An isoleucine on a helix of the target, an ABM domain-containing protein from Alphaproteobacteria, lies beneath a cluster of greasy side chains from the starting nanobody. Everything here, structures and outcomes alike, is computed, and nothing comes from an assay.

The target sequence is: MVVREWQGRAEYDRRAVYPAHFHERVLPELRGTPGFLGAELLIADHGGEIEFKVMTRWESMDAIRSFAGDNLTKAVVEPGAIAALIDFDDQVTHYTLLESFWTMACN

The starting nanobody is: DVQLVESGGGLVQPGGSLRLSCAASESISSINLLAWYRQGPGEQRELVAVIQDGRPPSYADSVKGRFTISRDNAKNMVYLLMSNLRPEDTAVYYCNRNKRSPWGQGTQVTVSS

Backbone model:
Amino acid sequence: MVVREWQGRAEYDRRAVYPAHFHERVLPELRGTPGFLGAELLIADHGGEIEFKVMTRWESMDAIRSFAGDNLTKAVVEPGAIAALIDFDDQVTHYTLLESFWTMACN
Amino acid sequence: DVQLVESGGGLVQPGGSLRLSCAASESISSINLLAWYRQGPGEQRELVAVIQDGRPPSYADSVKGRFTISRDNAKNMVYLLMSNLRPEDTAVYYCNRNKRSPWGQGTQVTVSS
Repeated sequence: MVVREWQGRAEYDRRAVYPAHFHERVLPELRGTPGFLGAELLIADHGGEIEFKVMTRWESMDAIRSFAGDNLTKAVVEPGAIAALIDFDDQVTHYTLLESFWTMACN
Repeated sequence: DVQLVESGGGLVQPGGSLRLSCAASESISSINLLAWYRQGPGEQRELVAVIQDGRPPSYADSVKGRFTISRDNAKNMVYLLMSNLRPEDTAVYYCNRNKRSPWGQGTQVTVSS
């Protein structure tokens, strides 16, 4: 299992824009991609500047290639993300998942 | 930071064509994403066109089919070919890699009869 990590930054007053784009455009495309296993969208407030982190989980690097193309380390950034963010990563980081532990899912 | 300088603007008649250029101060071959924005009178700056490595270019609905973004990494240039221009395309045009990077002075495009 491979984890693909990407980050972007937004102004505080626009902090709802990227999550809306993620839910409406990004996540549906990911869910339709073979080998996609799941995603997490994280938010942090750094003194009024908002950081978003997107963590996607994949069966393999081959599955990521079908989504991202042959240049795996380059980010795939939708126009909605460009419009929502003040900047974002050009490159992504890939991790091999060594261990995963979950106690329980809660609402 | 890469400095980007826009040029090629001018006065054109409706239906006319114009090619904008964006010259980079350093190599752009390692830059994944470059974009054109525009700002009309009294309006906010809006995304017009995007070019990314390994993907087809993207365009705002208002310019789709009329504008073409391209890049020449060997010359450190980004281009915007505008055709079938309309009065509503009147704006200052900017190229940039994101909203945080320093904005250039832009290049004025005026579409008027």

Numbering runs sequentially along each chain, not by an antibody scheme. That isoleucine is target Ile82, covered by binder Leu33, Leu47 and Val50. Nearby, CDR1 and CDR2 meet the target loop from Lys74 to Val77. In CDR3, binder Lys99 and Arg100 hydrogen-bond, backbone to backbone, with target Ile86 on a strand.

Together, N32L and S58L are a predicted gain for binding. In CDR1, Leu32 gives up the asparagine's hydrogen bond to the backbone of target Ala75, but lies against Ala75 and Val77 while still touching Lys74 and Asp90. In CDR2, Leu58 rests on target Pro79, which the serine only grazed. Added nonpolar contact probably outweighs the lost polar bonds, including binder Asp53's salt bridge to target Lys74. Both swaps carry forward.

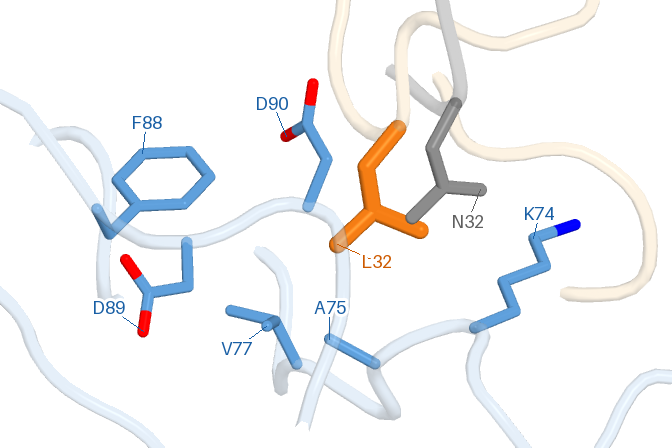
N32L beside target Lys74, Ala75, Val77 and Asp90, with the old side chain gray, the new one orange and target residues blue. The close-ups each come from a single predicted structure, whose polar contacts are dashed; the description keeps to bonds found in a majority of the models.

With R55K and R100K, the binder's modelled hold loosens sharply. Binder position 55, in CDR2, trades a salt bridge with target Glu29 for one with Glu78. Arg100 bridged both target Glu49 and Asp87, whereas Lys100 bridges only Glu49. A lysine amine may be unable to span acids the way arginine's broad guanidinium does.

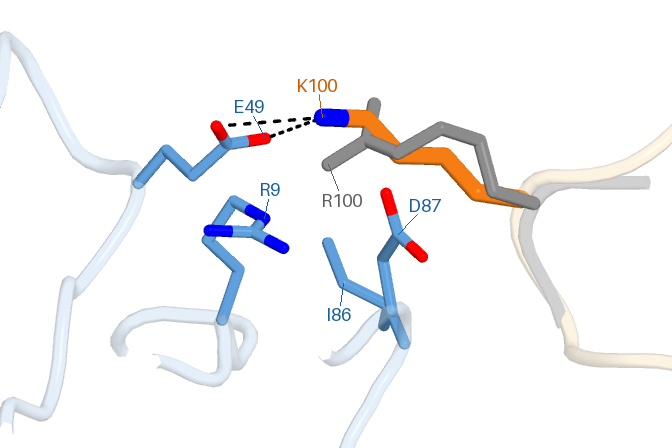
R100K with target Arg9, Glu49, Ile86 and Asp87.

Against the best design so far, S30N with L33V is predicted to leave a much poorer binder. Binder position 30 skims target Asp90 either way. The shorter Val33 keeps target Ile82 and Phe88 but misses Pro79, and binder Leu47 comes off Ile82. A less well filled hydrophobic patch is the likely cost.

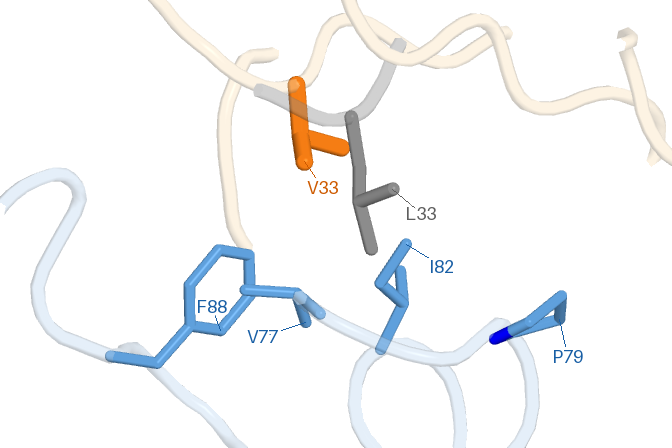
L33V with target Val77, Pro79, Ile82 and Phe88.

With R55K and N98Y in place, computed binding is far weaker, and the variant cannot be placed reliably on the target. Binder Arg55 paired with target Glu29, and Asn98 sat against target Asp87. A tyrosine ring might crowd that strand, though there are no trustworthy new contacts to show it.

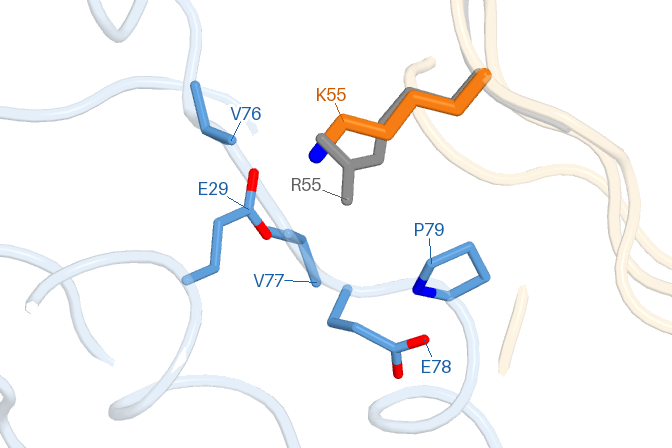
R55K, laid onto the earlier design's pose, near target Glu29, Val76 and Glu78.

The binder with I28L, R55Q and K99R is a weaker predicted hit. Binder position 28 makes no lasting contact before or after. Gln55 loses the bridge to target Glu29 and just brushes Val76. Arg99 keeps the backbone pairing with target Ile86 but drops the hydrogen bond to Ala83. These losses do not single out a swap.

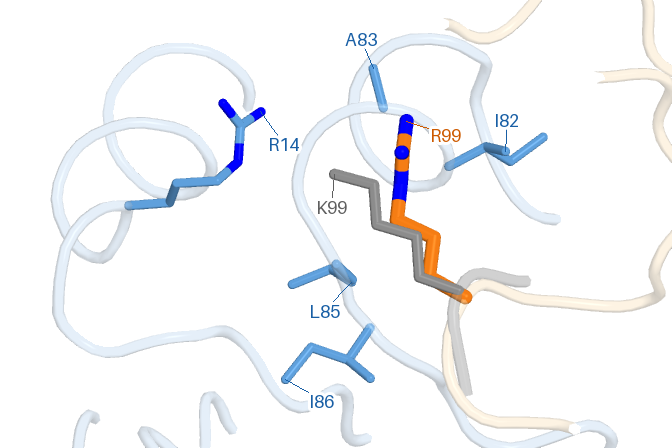
K99R with target Arg14, Ala83, Leu85 and Ile86.

Combining L32E and Q52W is a large predicted loss, with no dependable binding geometry. Glu32 would put an acid beside target Asp90 and nonpolar Val77. Trp52 replaces the CDR2 amide that hydrogen-bonded to the backbone of target Val77. Either could be enough.

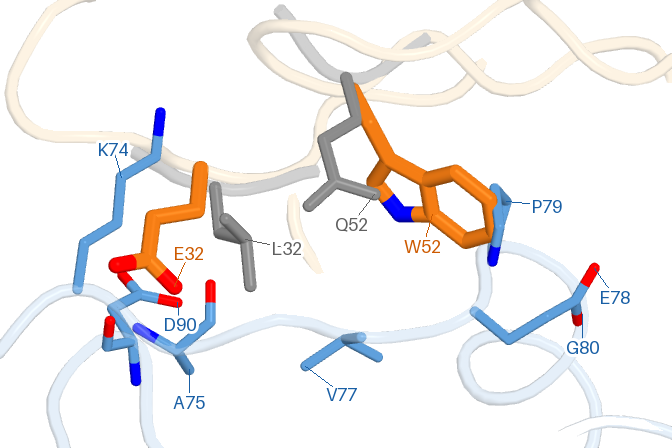
L32E and Q52W, laid onto the earlier design's pose, near target Lys74, Val77, Pro79 and Asp90.

With S30T, I31V and L58P, the modelled hold is about unchanged. Binder positions 30 and 31 lose only glancing contact with target Asp90, and Pro58 covers target Pro79 as leucine did. That spot seems to accept different nonpolar shapes. These swaps are not kept.

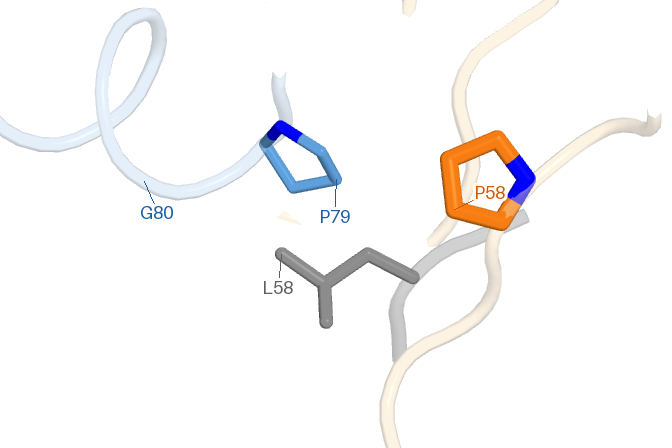
L58P beside target Pro79 and Gly80.

L32Y with R55Q is expected to leave a far poorer binder, whose position on the target is uncertain. Binder Leu32 fitted among target Lys74, Ala75, Val77 and Asp90, where a rigid ring may be too bulky. Gln55 also lacks the charge that paired with target Glu29.

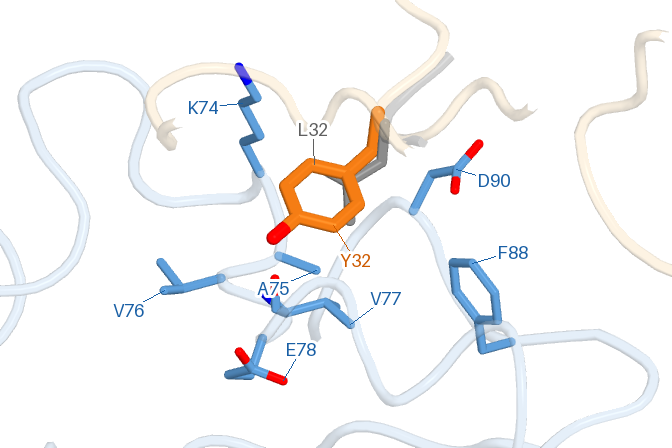
L32Y, laid onto the earlier design's pose, among target Lys74, Ala75, Val77 and Asp90.

With R97G and R100F in place, predicted binding is much weaker, and no convincing complex forms. Binder Arg97 bridged to target Asp90, and Arg100 to target Glu49 and Asp87. Neither glycine nor phenylalanine can answer an acid, which probably leaves CDR3 poorly anchored.

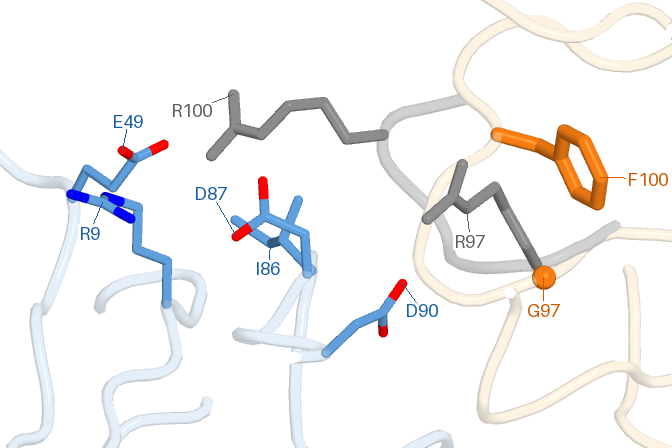
R97G and R100F, laid onto the earlier design's pose, near target Glu49, Asp87 and Asp90.

The binder with L32H and K99W is a far weaker computed hit, again without a reliable placement. His32 puts a polar ring where leucine met target Val77. Trp99 adds bulk where lysine bonded to the backbones of target Ala83 and Ile86. Poor fit at either site is plausible.

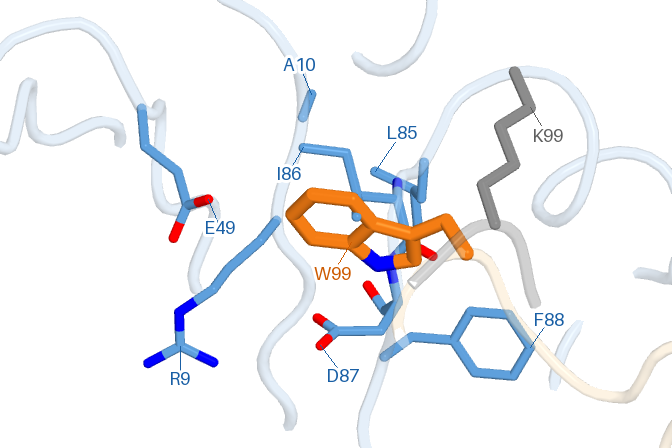
K99W, laid onto the earlier design's pose, near target Leu85, Ile86 and Asp87.

Together, L33F, D53R and P56L are a heavy predicted loss, and the docking is unresolved. Phe33 may overfill leucine's place among target Pro79, Ile82 and Phe88, while Arg53 brings positive charge toward target Lys74. Binder Pro56 hardly met target Pro79, but may have shaped CDR2.

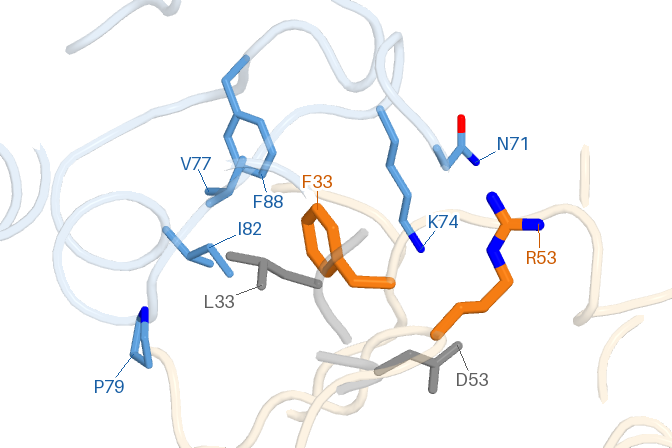
L33F and D53R with target Lys74, Pro79, Ile82 and Phe88.

With R55K and K99R, the predicted hold is essentially unchanged, and neither is adopted here. Binder Lys55 bridges to target Glu78 instead of Glu29, and Arg99 keeps the pairing with target Ile86 while losing the Ala83 bond. Since R55K is tolerated here, suspicion for its earlier losses shifts to its partners, R100K and N98Y.

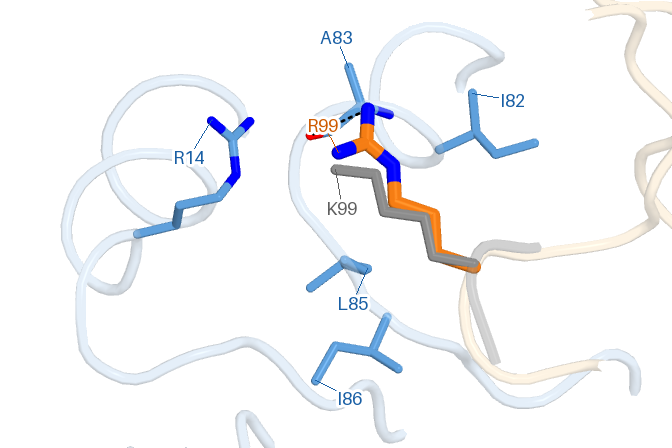
K99R beside target Arg14, Ala83 and Ile86.

Against the best design so far, S30N, L58Y and K99R are predicted to leave a better binder. Binder Asn30 has no stable contact. Tyr58 lies on target Pro79, and aromatic rings often stack well on proline. Arg99 holds target Ile86, loses the Ala83 bond and sits clear of the like-charged Arg14. Binder Asp53 regains its bridge to target Lys74, and Arg55 moves to target Val76 and Glu78. No swap can take sole credit, and all three carry forward.

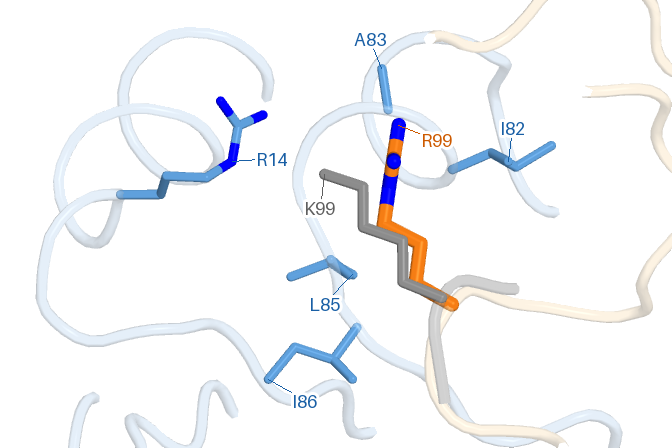
K99R with target Arg14, Ile82, Leu85 and Ile86.

With L32R and R55F in place, modelled binding is far weaker, and the orientation is in doubt. Arg32 might reach target Asp90, but would also crowd the positive Lys74. Phe55 cannot keep the salt bridge to target Glu78.

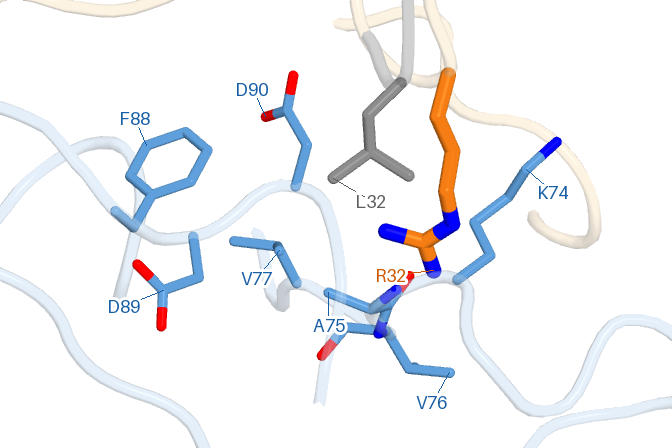
L32R, laid onto the earlier design's pose, near target Lys74, Ala75 and Asp90.

The binder with R99S and R100Q is a much weaker predicted hit, with no credible arrangement on the target. Their backbones could in principle still pair with target Ile86. However, Ser99 offers little surface to it, and neutral Gln100 cannot form salt bridges with target Glu49 and Asp87, which suggests that backbone pairing alone is insufficient.

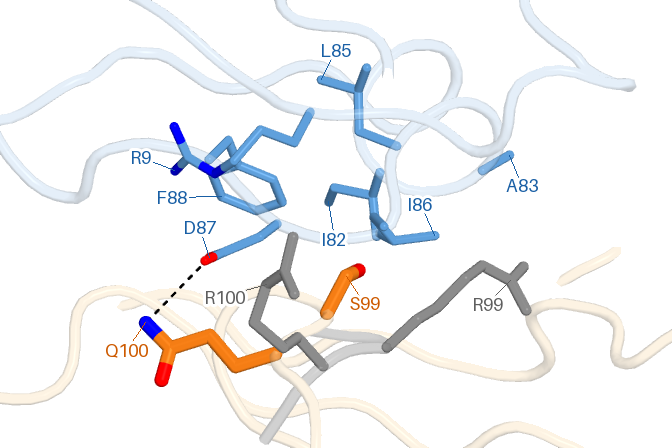
R99S and R100Q with target Arg9, Ile86 and Asp87.

R55Q with S101K is a predicted gain, and both carry forward. Binder Gln55 gives up the bridge to target Glu78 and only grazes Val76, while position 101, in CDR3, stays without lasting contact. Binder Arg99 adds a hydrogen bond to the backbone of target Leu85. The swapped residues' own contacts do not explain the gain, but a salt bridge from position 55 appears dispensable.

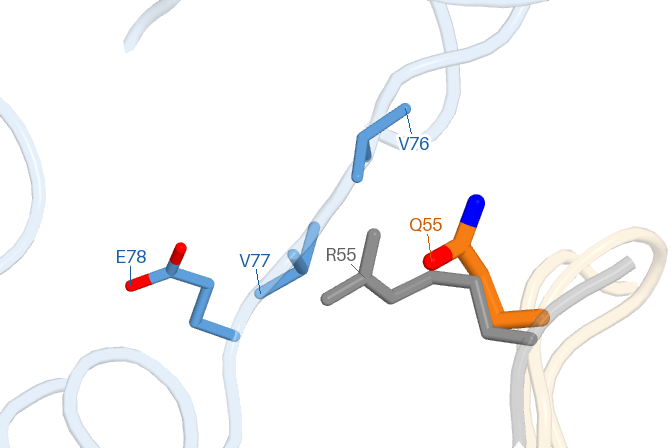
R55Q beside target Val76, Val77 and Glu78.

With Y58N and R100Y, the computed hold loosens greatly, and no pose can be trusted. Binder Asn58 removes the ring from target Pro79, and Tyr100 removes the charge facing target Glu49 and Asp87. Both probably cost something.

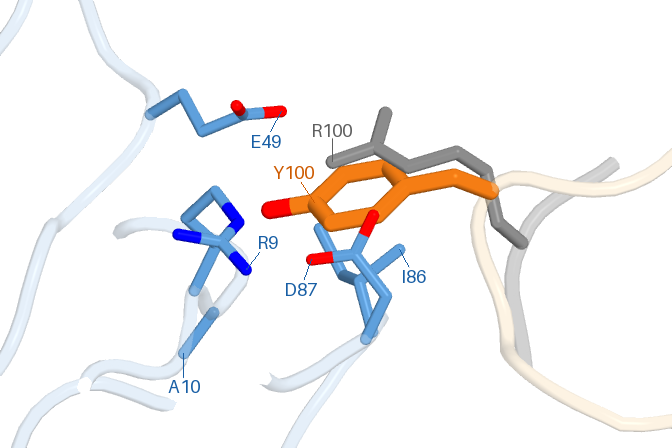
R100Y, laid onto the earlier design's pose, near target Arg9, Glu49 and Asp87.

Q52N with R100S is predicted to leave a far poorer binder that finds no settled placement. Binder Asn52 keeps the amide but may fall short of the backbone of target Val77. Ser100 has neither the length nor the charge for target Glu49 and Asp87.

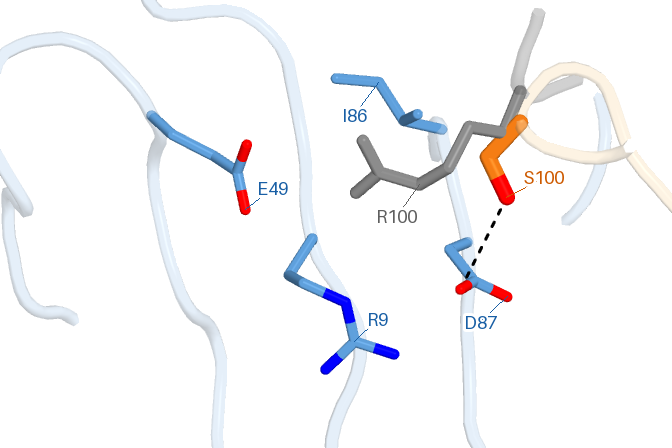
R100S with target Arg9, Glu49, Ile86 and Asp87.

With D53Q and Q55F in place, expected binding is much weaker, and the complex is poorly defined. Binder Gln53 forfeits the salt bridge to target Lys74, and Phe55 adds a ring where glutamine skimmed target Val76. An earlier best design managed without that bridge, so its loss may not be the whole explanation.

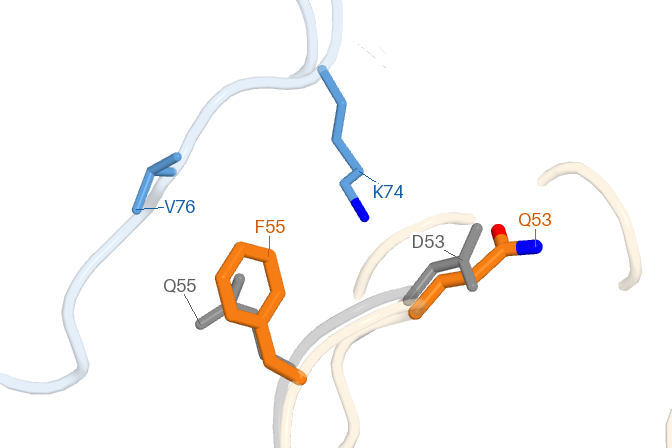
D53Q and Q55F beside target Lys74 and Val76.

The best design overall carries S30N, N32L, R55Q, S58Y, K99R and S101K. It is predicted to bind far better than the start, though its modelled interface is only moderately certain.

Its sequence is: DVQLVESGGGLVQPGGSLRLSCAASESISNILLLAWYRQGPGEQRELVAVIQDGQPPYYADSVKGRFTISRDNAKNMVYLLMSNLRPEDTAVYYCNRNRRKPWGQGTQVTVSS

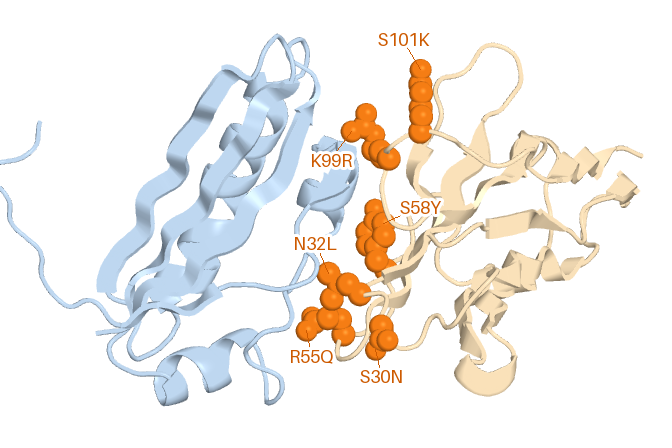
The whole final complex, target pale blue and binder pale orange, with side chains that differ from the start as orange spheres.

The predictions favor a binder that covers the target's nonpolar patch and meets its acids with arginine. Leucines at binder 32 and 33 suit the surface around target Ala75, Val77, Ile82 and Phe88, with binder Leu47 and Val50 also covering Ile82. Binder 58 does well with a nonpolar face on target Pro79, tyrosine in the best design. Binder Gln52 bonds to the backbone of target Val77, and Asp53 pairs with target Lys74.

In CDR3, the predictions favor Arg97 facing target Asp90, a compact Asn98, a long basic residue at 99 along target Ile86, and above all Arg100 between target Glu49 and Asp87. Every variant replacing Arg100 fares far worse, even with lysine. Binder 30 is permissive, and 55 needs no charge. The changes to avoid are rings or charges at binder 32, resizing 33, and aromatics at 52, 55 or 98 to 100. Each was tried only alongside other swaps, so these cautions remain inferences.